# Side-chain chemistry at a nanobody interface with 4-carboxymuconolactone decarboxylase

This largely helical site on 4-carboxymuconolactone decarboxylase from Nocardioidaceae poses a problem of mixed chemistry. Arginines and a glutamate lie among alanines and leucines, so a binder must cover nonpolar surface while compensating charged groups for the water it displaces. All structures and binding effects described here are computed and, however plausible, have not been measured.

Target sequence: MSVLSDLESSDDPTVRQGLATRRAVLGEAYVRRTLEREAGPGDEQQHLLTGQVWGTLWNREALDRRSRSLVTIALLVAGGHGDELEAHVLGGLRNGLTAEEITEVAIHCGAYCGAPVGLAGMRRVKAALARAATTA

Starting nanobody: EVKLVESGGGLVQPGGSLRLSCAASGSTLIFYEMGWYRQTPGKQRDLVADIAINGFIEYGDSVKGRFTISRDNTKNTVYLQMNSLKPEDTAVYYCYGVLDGIGSYWGQGTQVTVSS

Backbone model:
């Protein structure tokens, strides 16, 4: 059984809803690439993440989906998580962010987290934006 | 019940064109994402193209510049214009759609065969 199919068939409705939200934010292609793999020990973390982050946090109303993408992109720049950053740059575009807004986040992070952090994040942001532009 | 129905598949010579359509029925909600995957025997489904409700588009690397995806939100319908077809494009093409907060749905597939 794949991790993806286990999430799809979860008895927990918050996990099923979380998977649907994750797909809407990051896209089906990313979700399949990440989760279409053999399930094994430790994949309980994906059930927790899907339920808690995607089924609960991303559905809270105090910040809309585009604002949550801005926050998430900033945290991924600051934390140096380039692969997840690229996924969330594309997800940000899906949630109504502009390329200008996303690059502004990386600039902001450089000022608060240090220039090397911001420059590294900007390289990944630019790579993701270039891929998105070539598919339009 | 929600259903996705593909149409437009068939046999075409290399260099030719086809247009696929996929219409959703059984839902008054607009799909957040609609798109196309394809599968050849013995391989996993590969992304061909997807299009979000706001018009954001992603193409698979092998089809960029040759295929064009579009959607009509008033009809819950997605289209795939396939130009400059190659034998490597031969596959079963599956439509899919995502209803935000509900789930994802797949069509039954339509065969596209590119051969001389």
């Amino acid at each position: 059984m794949s991790v993806l199919s286990d999430l799809e068939s979860s008895d927990d409705p918050t996990v099923r809803q979380g998977l649907a939200t994750r797909r809407a934010v990051l896209g089906e292609a990313y979700v399949r690439r990440t989760l279409e793999r053999e399930a094994g020990p430790g994949d309980e973390q994906q059930h927790l993440l899907t339920g808690q982050v995607w089924g609960t946090l991303w559905n809270r109303e105090a910040l809309d989906r585009r604002s949550r993408s801005l926050v998430t992109i900033a945290l991924l720049v600051a934390g140096g998580h380039g692969d997840e950053l690229e996924a969330h740059v594309l997800g940000g575009l899906r949630n109504g962010l502009t390329a200008e807004e996303i690059t502004e986040v990386a600039i902001h992070c450089g000022a608060y987290c240090g220039a090397p952090v911001g420059l590294a994040g900007m390289r990944r942001v630019k790579a993701a934006l270039a891929r998105a532009a070539t598919t339009a | 019940e929600v259903k996705l129905v593909e149409s437009g598949g068939g046999l075409v010579q290399p260099g030719g064109s086809l247009r696929l359509s996929c219409a959703a029925s059984g839902s008054t909600l607009i799909f957040y994402e609609m798109g196309w995957y394809r599968q050849t025997p013995g391989k996993q489904r590969d992304l061909v193209a997807d299009i979000a409700i706001n018009g954001f588009i992603e193409y698979g690397d092998s089809v960029k510049g040759r295929f064009t995806i579009s959607r009509d939100n008033t009809k819950n319908t997605v289209y795939l214009q396939m130009n400059s077809l190659k034998p490597e494009d031969t596959a079963v093409y599956y439509c899919y759609g995502v209803l935000d907060g509900i789930g994802s749905y797949w069509g039954q597939g339509t065969q596209v065969t590119v051969s001389s």

Numbering is sequential along each chain. In the starting model, binder Glu33 and Asp50 form salt bridges with target Arg94, and binder Asp100 pairs with target Arg65. Each step alters the binding loops (CDRs) of the incumbent, the best design so far.

## Step 1

Asn54 to Gln in CDR2 accompanies Gly103 to Tyr and Ser104 to Trp in CDR3. Asn54 hydrogen-bonds to the backbone of target Leu93 and Arg94, Gly103 grazes target Ala20, and Ser104 hydrogen-bonds to target Arg23.

The variant greatly underperforms in silico and cannot be placed reliably on the target. Three larger side chains may crowd the interface, but their effects cannot be separated.

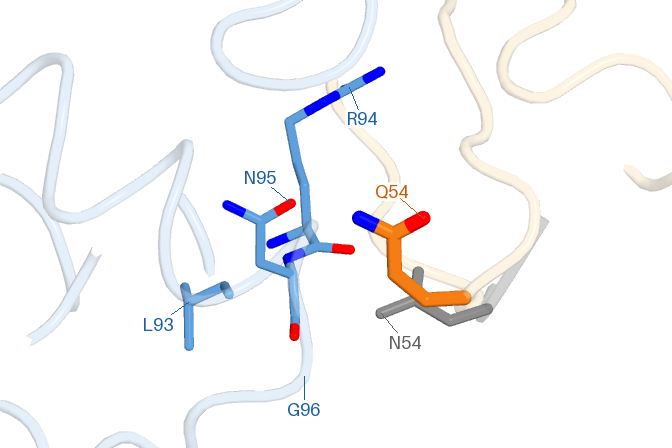
Asn54 to Gln, overlaid on the earlier pose, with the old side chain gray, the new one orange, and target Leu93, Arg94, Asn95 and Gly96 blue. Dashes in these pictures mark polar contacts in a single prediction; the discussion ignores those that don't recur across predictions.

## Step 2

Tyr32 to Arg in CDR1 joins Tyr96 to Arg in CDR3. Tyr32 rests on target Ala24 and hydrogen-bonds to target Asn95, while Tyr96 lies against target Glu28.

A large predicted loss follows, with no dependable model of the complex. Two added positive charges may be repelled by this arginine-rich surface.

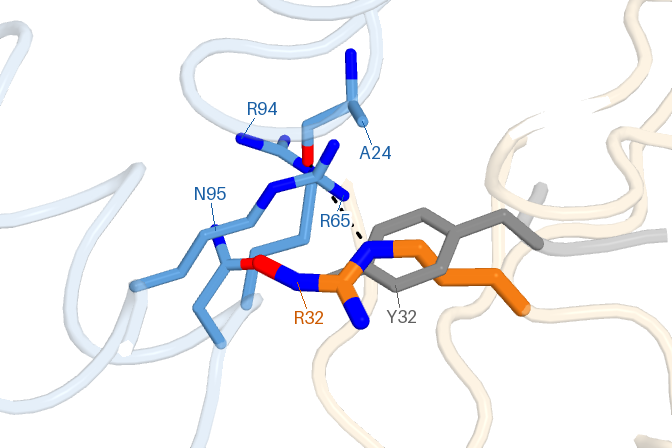
Tyr32 to Arg, with target Ala24, Arg65, Arg94 and Asn95.

## Step 3

Ser104 to Glu replaces the hydroxyl bonded to target Arg23 with a carboxylate.

Predicted binding is essentially unchanged, and the incumbent stays. Glu104 forms a salt bridge with target Arg23 but also approaches target Glu8, so attraction and repulsion may cancel.

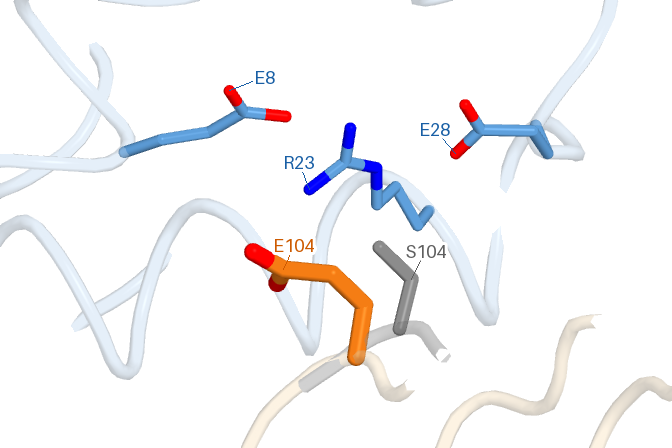
Ser104 to Glu, with target Glu8, Arg23 and Glu28.

## Step 4

Tyr32 to Trp enlarges the ring beside target Ala24 and Asn95, while Ser104 to Arg replaces a partner of target Arg23.

The pair roughly ties with the incumbent in silico and is not kept. Trp32 contacts target Ala24 and hydrogen-bonds to its backbone. Arg104 pairs with target Glu8 and Glu28 but lies near target Arg23 and Arg32, suggesting that either charge meets a compromise here.

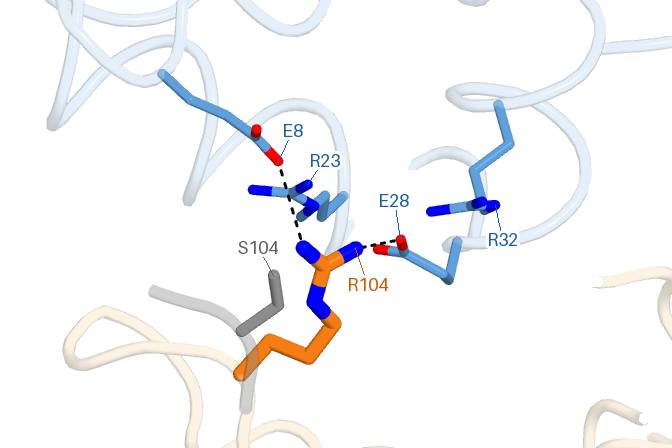
Ser104 to Arg, with target Glu8, Arg23, Glu28 and Arg32.

## Step 5

Tyr32 to Gln substitutes a flexible amide for the ring that touches target Ala24 and hydrogen-bonds to target Asn95.

The variant is a better predicted binder and becomes the incumbent. Gln32 keeps the alanine contact without the hydrogen bond. Binder Val98 now reaches target Ala24, and binder Asp100 hydrogen-bonds to target Thr21, so the slimmer side chain may let CDR3 settle closer.

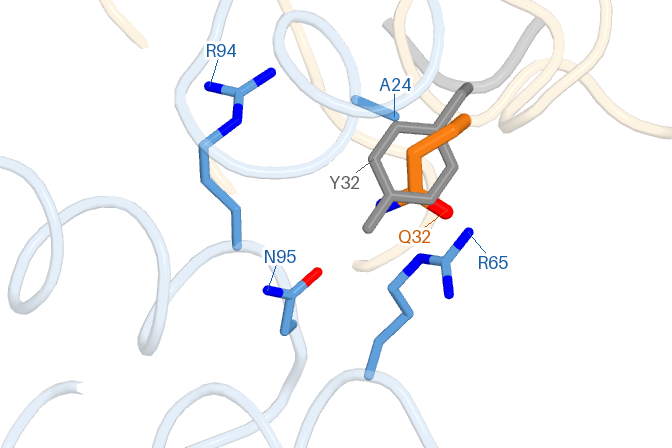
Tyr32 to Gln, with target Ala24, Arg65, Arg94 and Asn95.

## Step 6

Glu58 to Leu in CDR2 comes with Ser104 to Thr. Glu58 only brushes target Ala29 and Thr135, whereas Ser104 bonds to target Arg23.

Together they are predicted to strengthen binding, and both are carried forward. Leu58 lies against target Arg131, and Thr104 hydrogen-bonds to target Arg23 and Glu28. The nanobody shifts, its Ile57 gaining a backbone hydrogen bond with target Ala133 as its Tyr37 loses contacts. Nonpolar packing, the new bonds or both could be responsible.

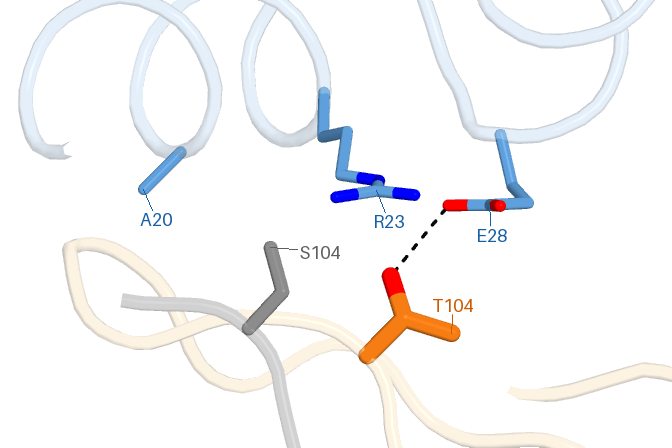
Ser104 to Thr, with target Ala20, Arg23 and Glu28.

## Step 7

Ile57 to Thr alters a CDR2 residue that lies along target Ala133, Thr134 and Thr135.

Computed binding holds level, leaving the incumbent in place. Thr57 hydrogen-bonds to target Thr135. Threonine shares isoleucine's branch at the beta carbon, which may preserve the local backbone shape.

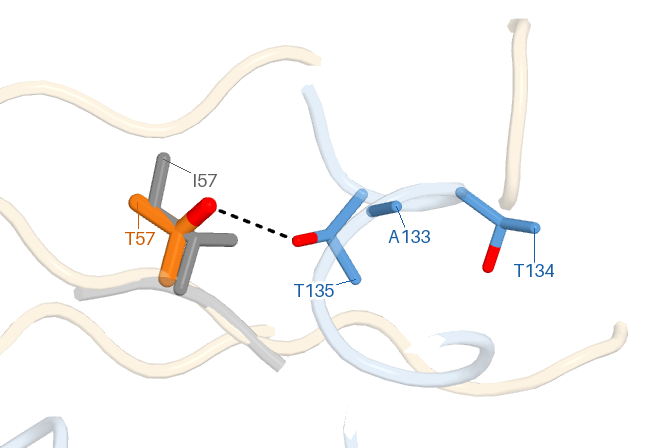
Ile57 to Thr, with target Ala133, Thr134 and Thr135.

## Step 8

The changes are Asp50 to Arg in CDR2, with Asp100 to Gly and Thr104 to Trp in CDR3. The aspartates pair with target Arg94 and Arg65, respectively, and Thr104 bonds to target Arg23 and Glu28.

This variant is expected to be a far weaker binder, and its placement is uncertain. Removing two salt bridges, one by charge reversal, is a plausible cause, though the bulky tryptophan may contribute.

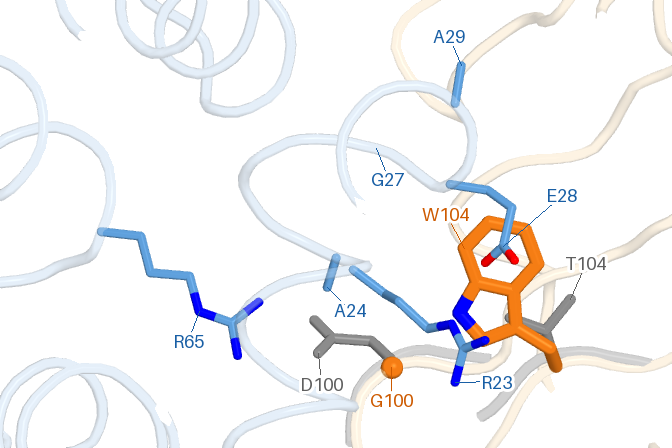
Thr104 to Trp and Asp100 to Gly, overlaid on the earlier pose, with target residues including Arg23, Glu28 and Arg65.

## Step 9

Val98 to Lys lengthens a CDR3 residue in light contact with target Arg23 and Glu28.

The change is predicted to weaken binding sharply, and no trustworthy complex emerges. Despite the nearby glutamate, there may be too little room for a long, positive side chain beside the arginine.

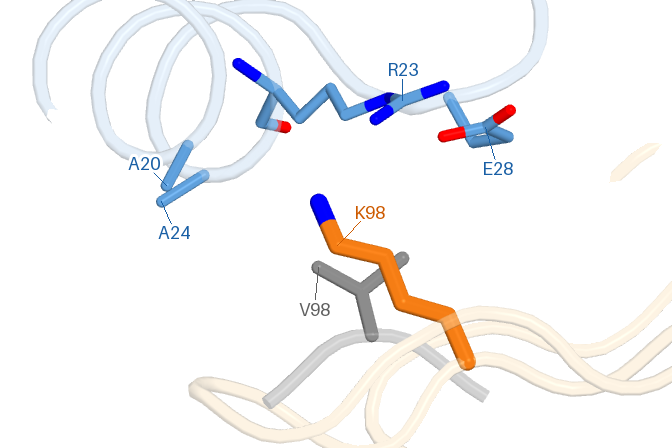
Val98 to Lys, with target Ala20, Arg23, Ala24 and Glu28.

## Step 10

Ile57 to Ala trims the side chain lying along target Ala133 through Thr135.

The predicted loss is large. Ala57 merely grazes target Ala132, and the backbone bond to target Ala133 disappears. Since threonine is tolerated, the missing beta branch, which favors an extended backbone, may matter more than hydrophobicity.

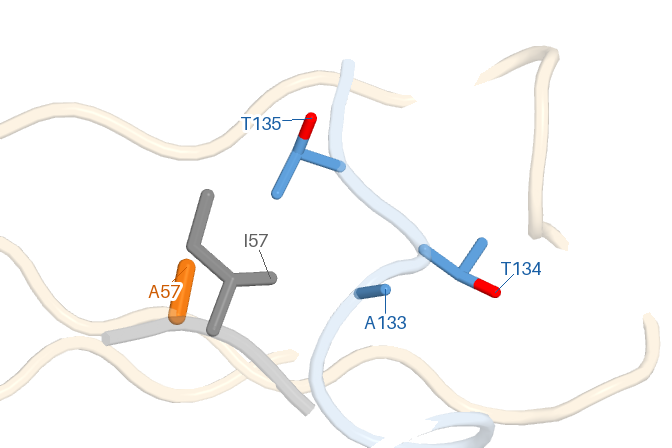
Ile57 to Ala, with target Ala133, Thr134 and Thr135.

## Step 11

Phe56 to Tyr adds a hydroxyl to the CDR2 ring nestled among target Leu90, Leu93, Arg94 and Ala132.

The variant underperforms in silico. Tyr56 retains only target Leu93 from that group and picks up target Thr134. The largely nonpolar patch probably accommodates the hydroxyl poorly.

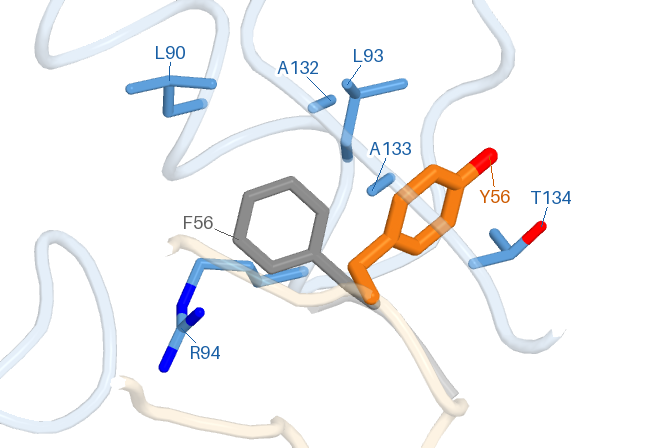
Phe56 to Tyr, with target residues including Leu90, Leu93, Arg94 and Thr134.

## Step 12

Phe56 to Tyr is combined with Asp100 to Ser. Phe56 occupies the patch around target Leu93, while Asp100 touches target Ala24 and pairs with target Arg65.

The result is a much poorer predicted binder with no reliable placement. Because it fares worse than Tyr56 alone, losing the salt bridge likely adds to the cost.

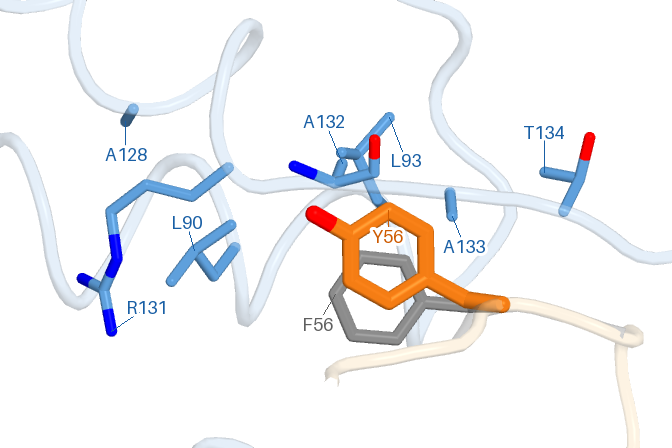
Phe56 to Tyr, overlaid on the earlier pose, with target residues including Leu90, Leu93 and Ala132.

## Step 13

Gly55 to Tyr, Phe56 to Trp and Ile57 to Arg alter consecutive CDR2 residues. Gly55 and Ile57 make backbone hydrogen bonds with target Thr135 and Ala133, respectively, and Phe56 covers the target's leucine patch.

In silico, the combination underperforms by a wide margin. Trp56 preserves the ring's contacts, but Tyr55 finds no stable partner, Arg57 only skims the target's tail, and binder Thr104 loses target Glu28. The lost backbone bonds may therefore matter more than the larger ring.

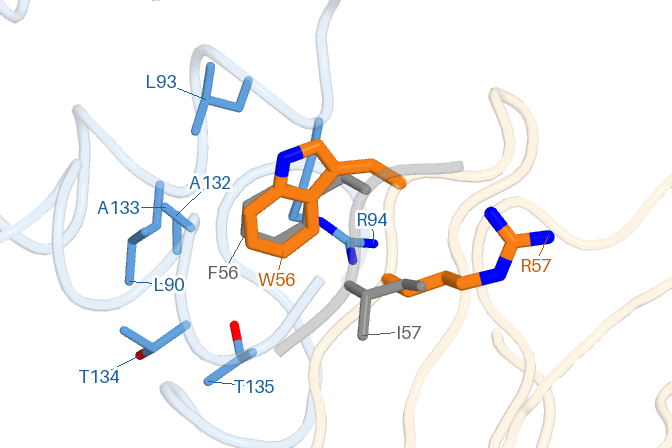
Phe56 to Trp and Ile57 to Arg, with target residues including Leu93, Ala133 and Thr135.

## Step 14

Leu29 to Arg in CDR1 joins Ile57 to Thr in CDR2 and Ile102 to Val in CDR3. Leu29 has no persistent target contact, Ile57 lies along target Ala133 through Thr135, and Ile102 brushes target Ala20.

The variant outperforms the incumbent in silico and replaces it. Arg29 remains without a steady partner, Thr57 grazes target Ala132, and Val102 still brushes target Ala20. Binder Ala52 gains contact with target Arg94, but it also does so in discarded variants. The contacts do not explain this predicted gain.

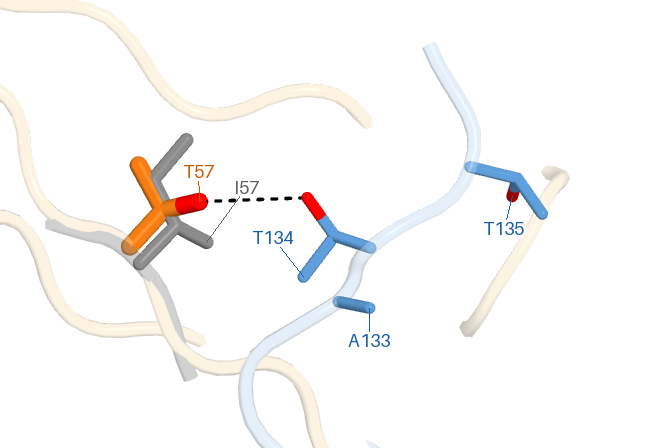
Ile57 to Thr, with target Ala133, Thr134 and Thr135.

## Step 15

Phe56 to Tyr is applied to the new incumbent, whose ring touches target Leu93, Arg94 and Ala132.

It is predicted to weaken binding and is dropped. Tyr56 keeps only target Leu93, and binder Asn54 loses its bond to the backbone of target Arg94. Again, the hydroxyl appears to unseat the ring.

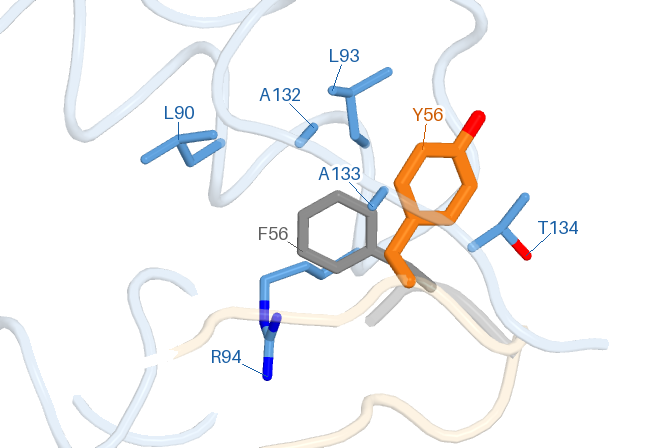
Phe56 to Tyr, with target residues including Leu93, Arg94 and Ala132.

## What the predictions favor

The best design comes from step 14 and carries Leu29 to Arg, Tyr32 to Gln, Ile57 to Thr, Glu58 to Leu, Ile102 to Val and Ser104 to Thr. Its interface is modelled confidently, and it is expected to be a far stronger binder than the starting nanobody.

Final sequence: EVKLVESGGGLVQPGGSLRLSCAASGSTRIFQEMGWYRQTPGKQRDLVADIAINGFTLYGDSVKGRFTISRDNTKNTVYLQMNSLKPEDTAVYYCYGVLDGVGTYWGQGTQVTVSS

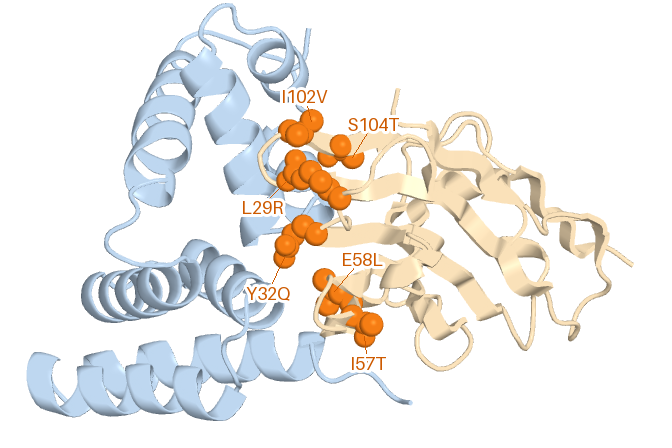
The final complex, with the target pale blue, the binder pale orange and side chains that differ from the start as orange spheres.

The predictions favor a binder whose acidic residues meet the target's arginines: Glu33 and Asp50 at target Arg94, and Asp100 at target Arg65. In CDR2, they favor Phe56 on the nonpolar patch, Asn54 bonded to the target backbone, and a beta-branched residue at 57. Glutamine is preferred to tyrosine at binder position 32, while nonpolar Leu58 and small, polar Thr104 are supported as a pair.

Charge at binder position 104 brings no evident predicted benefit. The changes to avoid are tyrosine at 56, alanine at 57, lysine at 98, and combinations that remove the binder's acidic anchors or add several bulky side chains to the interface.